Reading a nanobody interface with a U32 family peptidase C-terminal domain

The starting design is a nanobody that sits with all three CDR loops against strands and loops of its target, a U32 family peptidase C-terminal domain-containing protein from Marinimicrobium alkaliphilum. Every structure and change in binding described here is computed, not measured.

Starting nanobody: QVQLVESGGGLVQAGGSLRLSCAASGYTDAILITGWYRQAPGKERELVAGIKLGYGITYYADSVKGRFTISRDNAKNTVYLQMNSLKPEDTAVYYCAARALLGEIRAYWGQGTQVTVSS

Target: QQWVAEPVAEQGGWTEVDAKNGFAVGDRLTLLTPAGNHTFTPTALRDKTGQPIERAPGSGHRVQLQLPEGCEPSMALVVREL

Here is the predicted structure of the unmutated complex.
């Protein structure tokens, strides 16, 4: 596993994350939560302005993604499966 | 390695207050999230409150919102749980847990501290 993102805010069905390492649409990601882990594959990403993108750049960028239904992101971390 | 030591538990009457402490040592800069869990006899362990150390974002279980407050003192590598308006239902062993990045994300647990709330 590689730590790729940390959720920081939610708006309109999108979760804003602070990217730690690069990741892309189609990557196998896991949301690590206190209630359990949820593996998912993002089908869309947006930059901080809401424009569609295919890849999140590495450290220092804010991007938006959608998390699995029913997940509470406030105490979560996002990792990419290697 | 990360070590966590809980303190501050004890016996208190309903309506009273306690402050729990979770002191961290070792590779404390690697800690990303610290949380308080509790387990009453015959029940599953549940997350009570948590804090993301980088952003200060907090989480509370519905059963404790408005009564418990999680906070931190980075200079002391310590996370606190202020428990007010305690109820007999809050009786449990309280555990501190941390998730830290040490090559990968790992969980570390303290030994637990007993909180008993008498009616």
């Amino acid at each position: 596993q590689q730590w790729v993102a940390e959720p920081v805010a939610e708006q309109g069905g999108w979760t804003e994350v602070d990217a730690k390492n690069g990741f892309a649409v189609g990557d196998r990601l896991t949301l690590l939560t206190p209630a359990g882990n949820h593996t998912f594959t993002p089908t869309a990403l947006r930059d901080k302005t809401g424009q569609p993108i295919e890849r999140a750049p590495g450290s220092g960028h804010r991007v938006q993604l959608q998390l699995p239904e029913g997940c509470e992101p406030s105490m979560a971390l996002v990792v990419r499966e290697l | 390695q990360v070590q966590l030591v809980e303190s501050g538990g004890g016996l208190v009457q309903a309506g009273g207050s306690l402050r729990l402490s979770c002191a961290a040592s070792g590779y404390t800069d690697a800690i990303l999230i610290t949380g308080w869990y509790r387990q009453a006899p015959g029940k599953e362990r549940e997350l009570v409150a948590g804090i993301k150390l980088g952003y200060g974002i907090t989480y509370y279980a519905d059963s404790v919102k408005g009564r418990f407050t999680i906070s931190r003192d980075n200079a002391k590598n310590t996370v606190y749980l202020q428990m007010n308006s305690l109820k007999p239902e809050d009786t449990a062993v309280y555990y501190c847990a941390a998730r830290a990045l040490l090559g990968e994300i790992r969980a570390y647990w303290g030994q637990g501290t007993q909180v008993t709330v008498s009616s």

Numbering runs sequentially along each chain, with no antibody scheme, and residues belong to the binder unless marked as the target's.

In CDR1, L32 and I33 together cover target W3, M75 and L77. In CDR2, K52 hydrogen-bonds to the target backbone and Y55 to target D18, while I57 and Y59 add packing. In CDR3, R99 bonds to the backbone of target T33, and L101 and I105 meet hydrophobic side chains. Framework L47 rests on target P34. Each candidate is made from, and compared with, the best design so far, called the parent.

Problem: What does Y59→E in CDR2 do?

Solution: It underperforms the parent in silico. Y59 lies against target E72 and M75, whereas the candidate cannot be placed reliably. Losing the ring and bringing a negative charge near target E72 are both plausible causes.

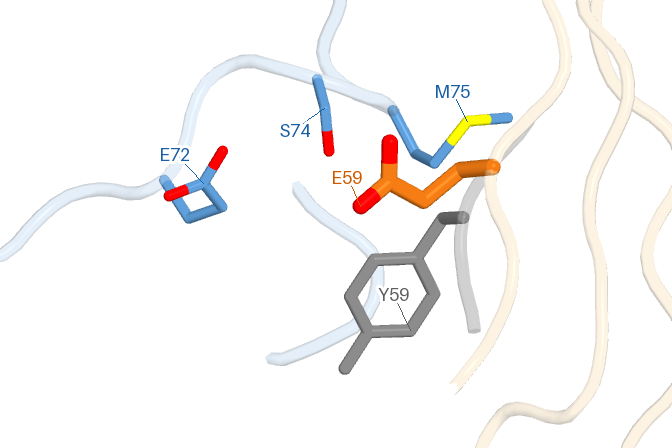
Y59→E beside target E72, S74 and M75, with the old side chain gray, the new one orange and target residues blue. In every panel, a dashed line is a polar contact in that particular model; the text counts only contacts that most of the models share.

Problem: How does I105→T in CDR3 fare?

Solution: The candidate is inferior by the score. I105 nestles against target L32 and L77, and with threonine the binding position becomes uncertain. A smaller, more polar side chain probably suits these leucines poorly.

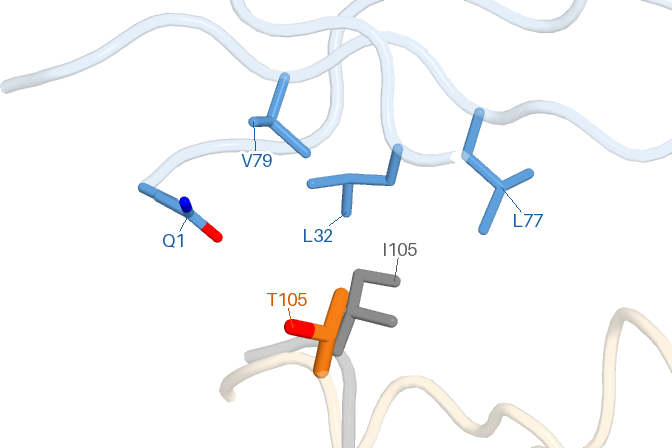
I105→T, overlaid on the parent's pose, with target Q1, L32, L77 and V79.

Problem: What follows from G50→L in CDR2?

Solution: It underperforms by a wide margin in silico. G50 only grazes target M75, and no dependable complex emerges with leucine. There may be no room for a bulky side chain here.

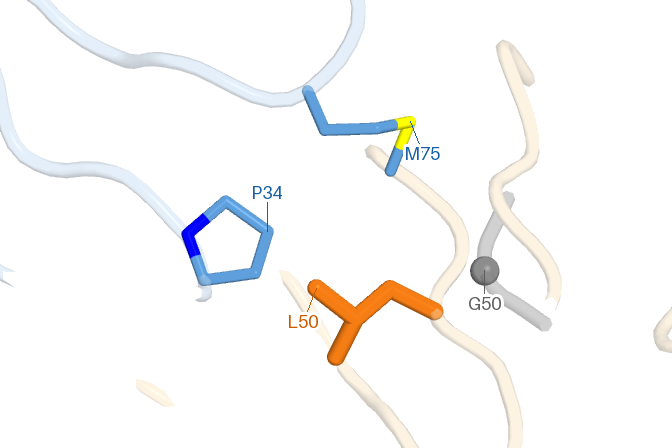
G50→L near target P34 and M75.

Problem: How does L101→W in CDR3 compare?

Solution: It outperforms the parent in silico and is carried forward. Leucine touches target W3; tryptophan keeps that contact and also reaches target Q2. Its broad ring likely covers more of this surface.

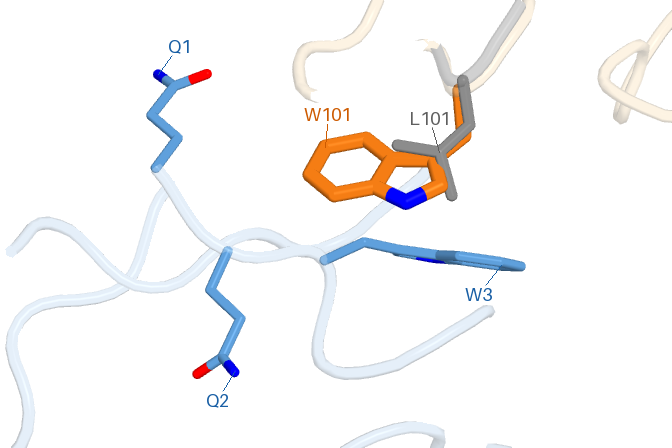
L101→W with target Q1, Q2 and W3.

Problem: What happens with I57→V + R99→Y, in CDR2 and CDR3?

Solution: The pair is far inferior by the score. In the parent, I57 contacts target V8, while R99 leans on target P34 and hydrogen-bonds to the backbone of target L32 and M75. The candidate has no trustworthy placement, and this comparison cannot divide the blame between its replacements.

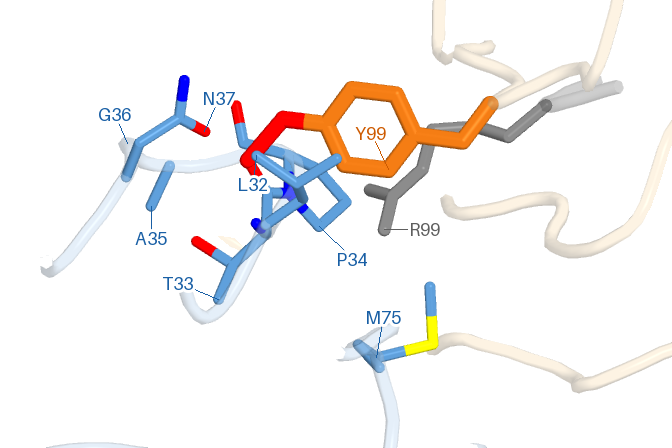
R99→Y beside the target stretch from L32 to N37 and target M75.

Problem: What is the effect of I33→P in CDR1?

Solution: In silico, it underperforms heavily. I33 sits against target M75 and L77, and proline leaves the complex poorly defined. Proline restricts the backbone and lacks an amide hydrogen, so it may distort the loop as well as sacrifice packing.

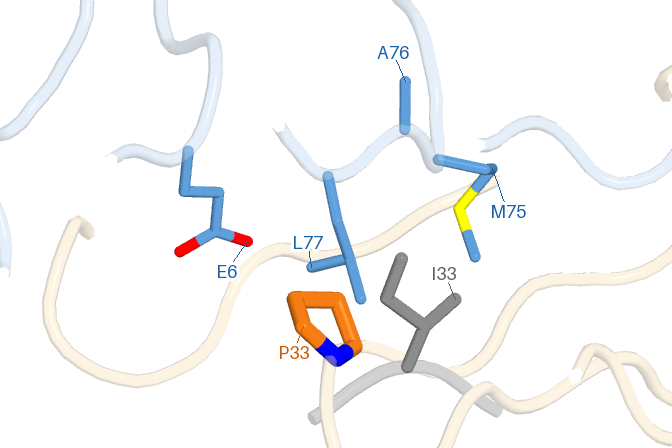
I33→P with target E6, M75, A76 and L77.

Problem: Where does Y55→M in CDR2 rank?

Solution: By the score it is greatly inferior. Y55 lies across target E6, V8 and D18 and hydrogen-bonds to target D18 and K20. Methionine has neither ring nor hydroxyl, which may explain why the candidate finds no convincing fit.

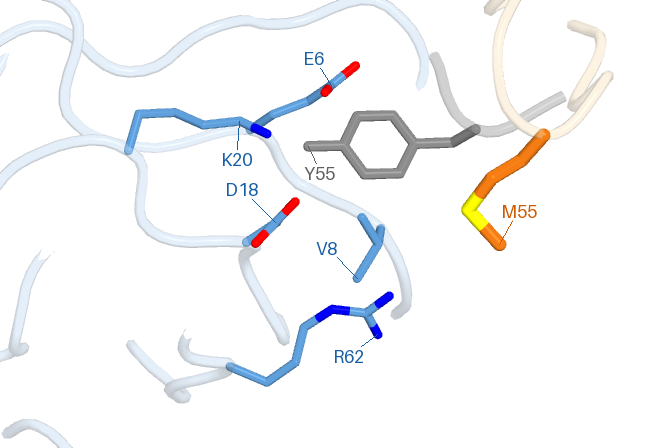
Y55→M among target E6, V8, D18, K20 and R62.

Problem: What comes of I51→K in CDR2?

Solution: It is about level with the parent in silico and is not kept. Both side chains merely brush target M75. Tolerance of such different chemistry suggests that this position contributes little directly.

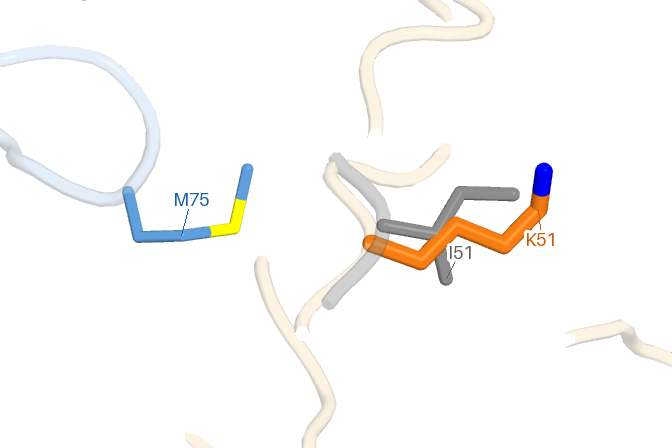
I51→K near target M75.

Problem: How does I51→L + E104→L, in CDR2 and CDR3, perform?

Solution: This candidate is superior by the score, and both replacements join the parent. Position 51 still only skims target M75. E104 has no lasting contact, whereas L104 lightly touches target Q1, and the backbone of neighboring I105 gains a hydrogen bond to that residue. This hints at a CDR3 effect, but neither replacement is tested alone.

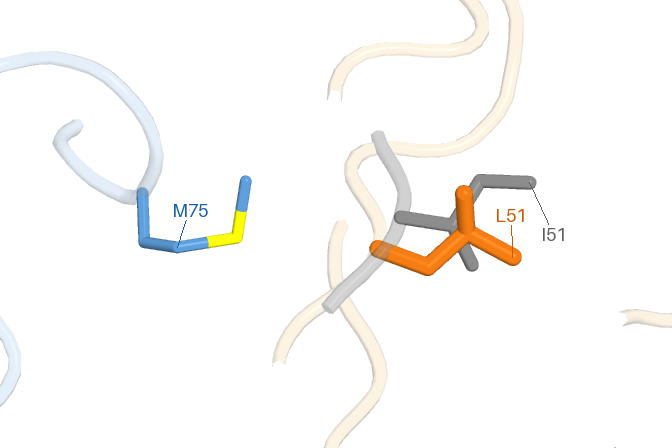
I51→L near target M75.

Problem: What does K52→R in CDR2 bring?

Solution: It underperforms in silico. K52 forms a salt bridge with target E6 and hydrogen-bonds to the backbone of target P7, S74 and A76. Arginine retains these and adds a bond to the backbone of target P73, but no longer packs against target E6. Meanwhile R99 loses its contact with target P34 and its bond to target M75. Accommodating the larger group may shift the binder at a cost elsewhere.

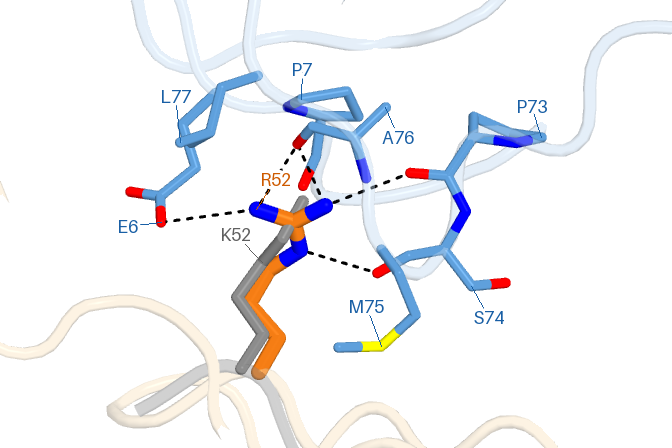
K52→R with target E6, P7 and P73 through L77.

Problem: What results from I105→H in CDR3?

Solution: The result is inferior by the score. Histidine keeps the backbone hydrogen bond to target Q1, but settles against that residue instead of target L32 and L77. Contacts appear around target P34 and A35, while I33 loses target L77, and Y55 and R99 lose bonds to target K20 and M75, respectively. As with threonine, a polar side chain seems a poor match for the leucines.

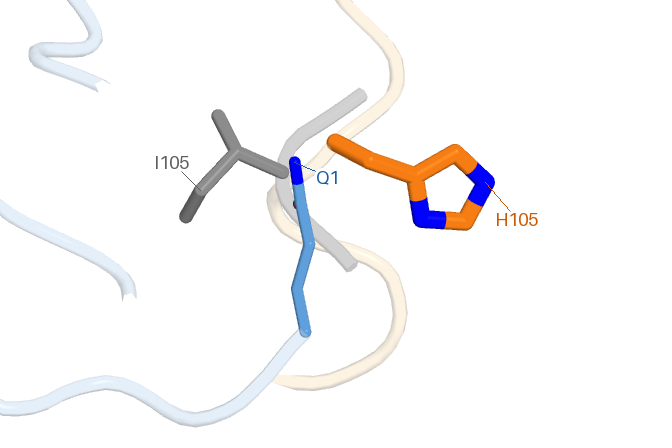
I105→H beside target Q1, with the parent overlaid on the new pose.

Problem: How does Y55→R in CDR2 turn out?

Solution: It underperforms the parent in silico. Arginine keeps tyrosine's contact with target V8 and forms salt bridges with target E6 and D18, but comes close to the positive target K20 and R62. R99 also loses target P34, and I105 its bond to target Q1. Together with the methionine result, this suggests that a patch of mixed charge prefers a neutral ring that can hydrogen-bond.

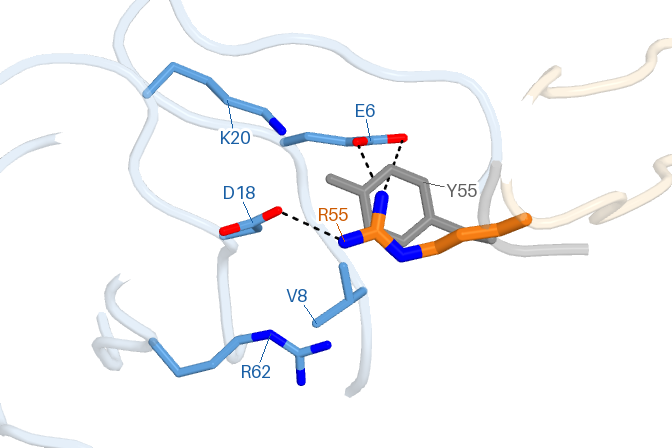
Y55→R among target E6, V8, D18, K20 and R62.

Problem: Where does T34→V in CDR1 stand?

Solution: It outperforms the parent in silico and takes its place. Neither residue makes a sustained contact with the target, so the contacts do not explain the gain.

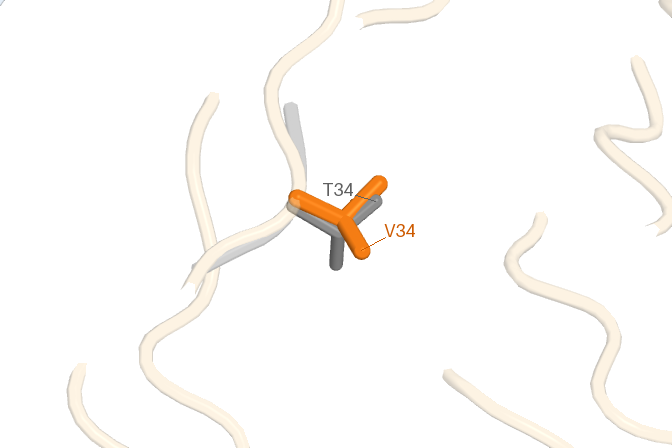
T34→V, with no target residue close enough to draw.

Problem: What happens with I33→V in CDR1?

Solution: The candidate is far inferior by the score. Valine retains target L77 but loses target M75, while Y37 gains contact with target P34 and R99 a bond to the backbone of target L32. Since proline also fares badly, isoleucine's full reach appears to matter.

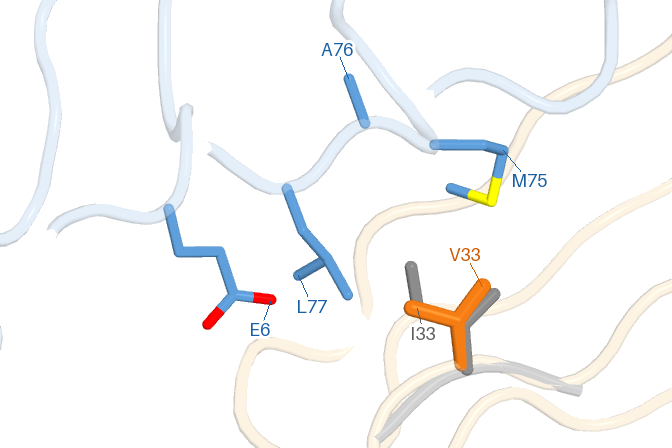
I33→V with target E6, M75, A76 and L77.

Problem: How does I57→V in CDR2 fare alone?

Solution: It underperforms sharply in silico. Isoleucine rests on target V8, and with the shorter valine the binder has no reliable placement, perhaps because that contact needs the extra carbon. This replacement could account for the earlier paired result, leaving the effect of R99→Y unknown.

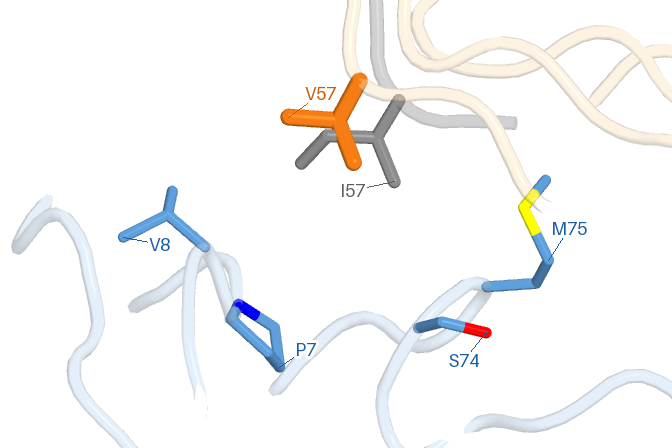
I57→V near target P7, V8, S74 and M75.

Problem: What does R99→M in CDR3 do?

Solution: It is far superior by the score and is kept. Arginine touches target P34 and bonds to the backbone of target M75; methionine gives up that bond and fits against target L32, T33, P34 and L77. Framework Y37 gains target P34, A35 and M75, although L47 leaves target P34, and K52 loses its bond to target S74 and its contact with target M75. A flexible, uncharged chain probably suits this largely nonpolar site better than a charge that is costly to bury.

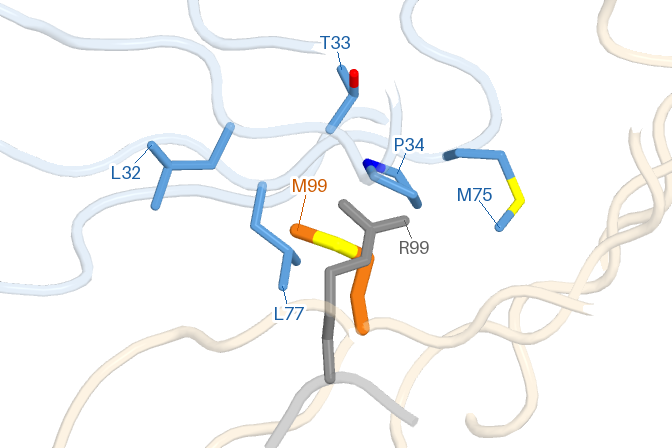
R99→M with target L32, T33, P34, M75 and L77.

The best design overall carries T34→V + I51→L + R99→M + L101→W + E104→L. It far outperforms the starting design in silico, and its interface is predicted with confidence.

Final nanobody: QVQLVESGGGLVQAGGSLRLSCAASGYTDAILIVGWYRQAPGKERELVAGLKLGYGITYYADSVKGRFTISRDNAKNTVYLQMNSLKPEDTAVYYCAAMAWLGLIRAYWGQGTQVTVSS

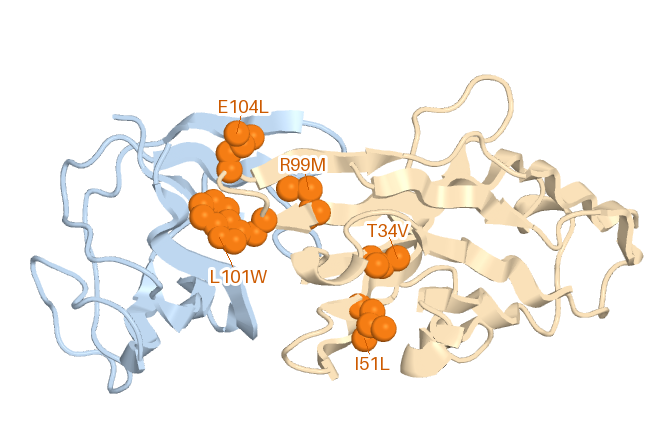
The whole final complex, with the target pale blue, the binder pale orange and side chains that differ from the start as orange spheres.

Against this target, the predictions favor broad hydrophobic coverage. That means methionine at 99 against target L32, P34 and L77, tryptophan at 101 on target W3, and isoleucine at 105 on target W3, L32 and L77. Isoleucine is also preferred at 33, spanning target M75 to L77, and at 57, on target V8. In the final model, Y37, A97, A107 and W109 gather around target P34, though none is tested by replacement.

On the polar side, the predictions favor lysine at 52 for target E6 and the nearby backbone, tyrosine at 55 for target D18 and K20, and tyrosine at 59 beside target E72. Valine at 34 helps without steady contact, and the leucines at 51 and 104 are supported only as a pair.

The predictions argue against shortening I33 or I57, proline at 33, bulk at 50, polar side chains at 105, glutamate at 59 and methionine at 55. They also disfavor arginine at 52 or 55, where new polar contacts come with losses elsewhere in the interface.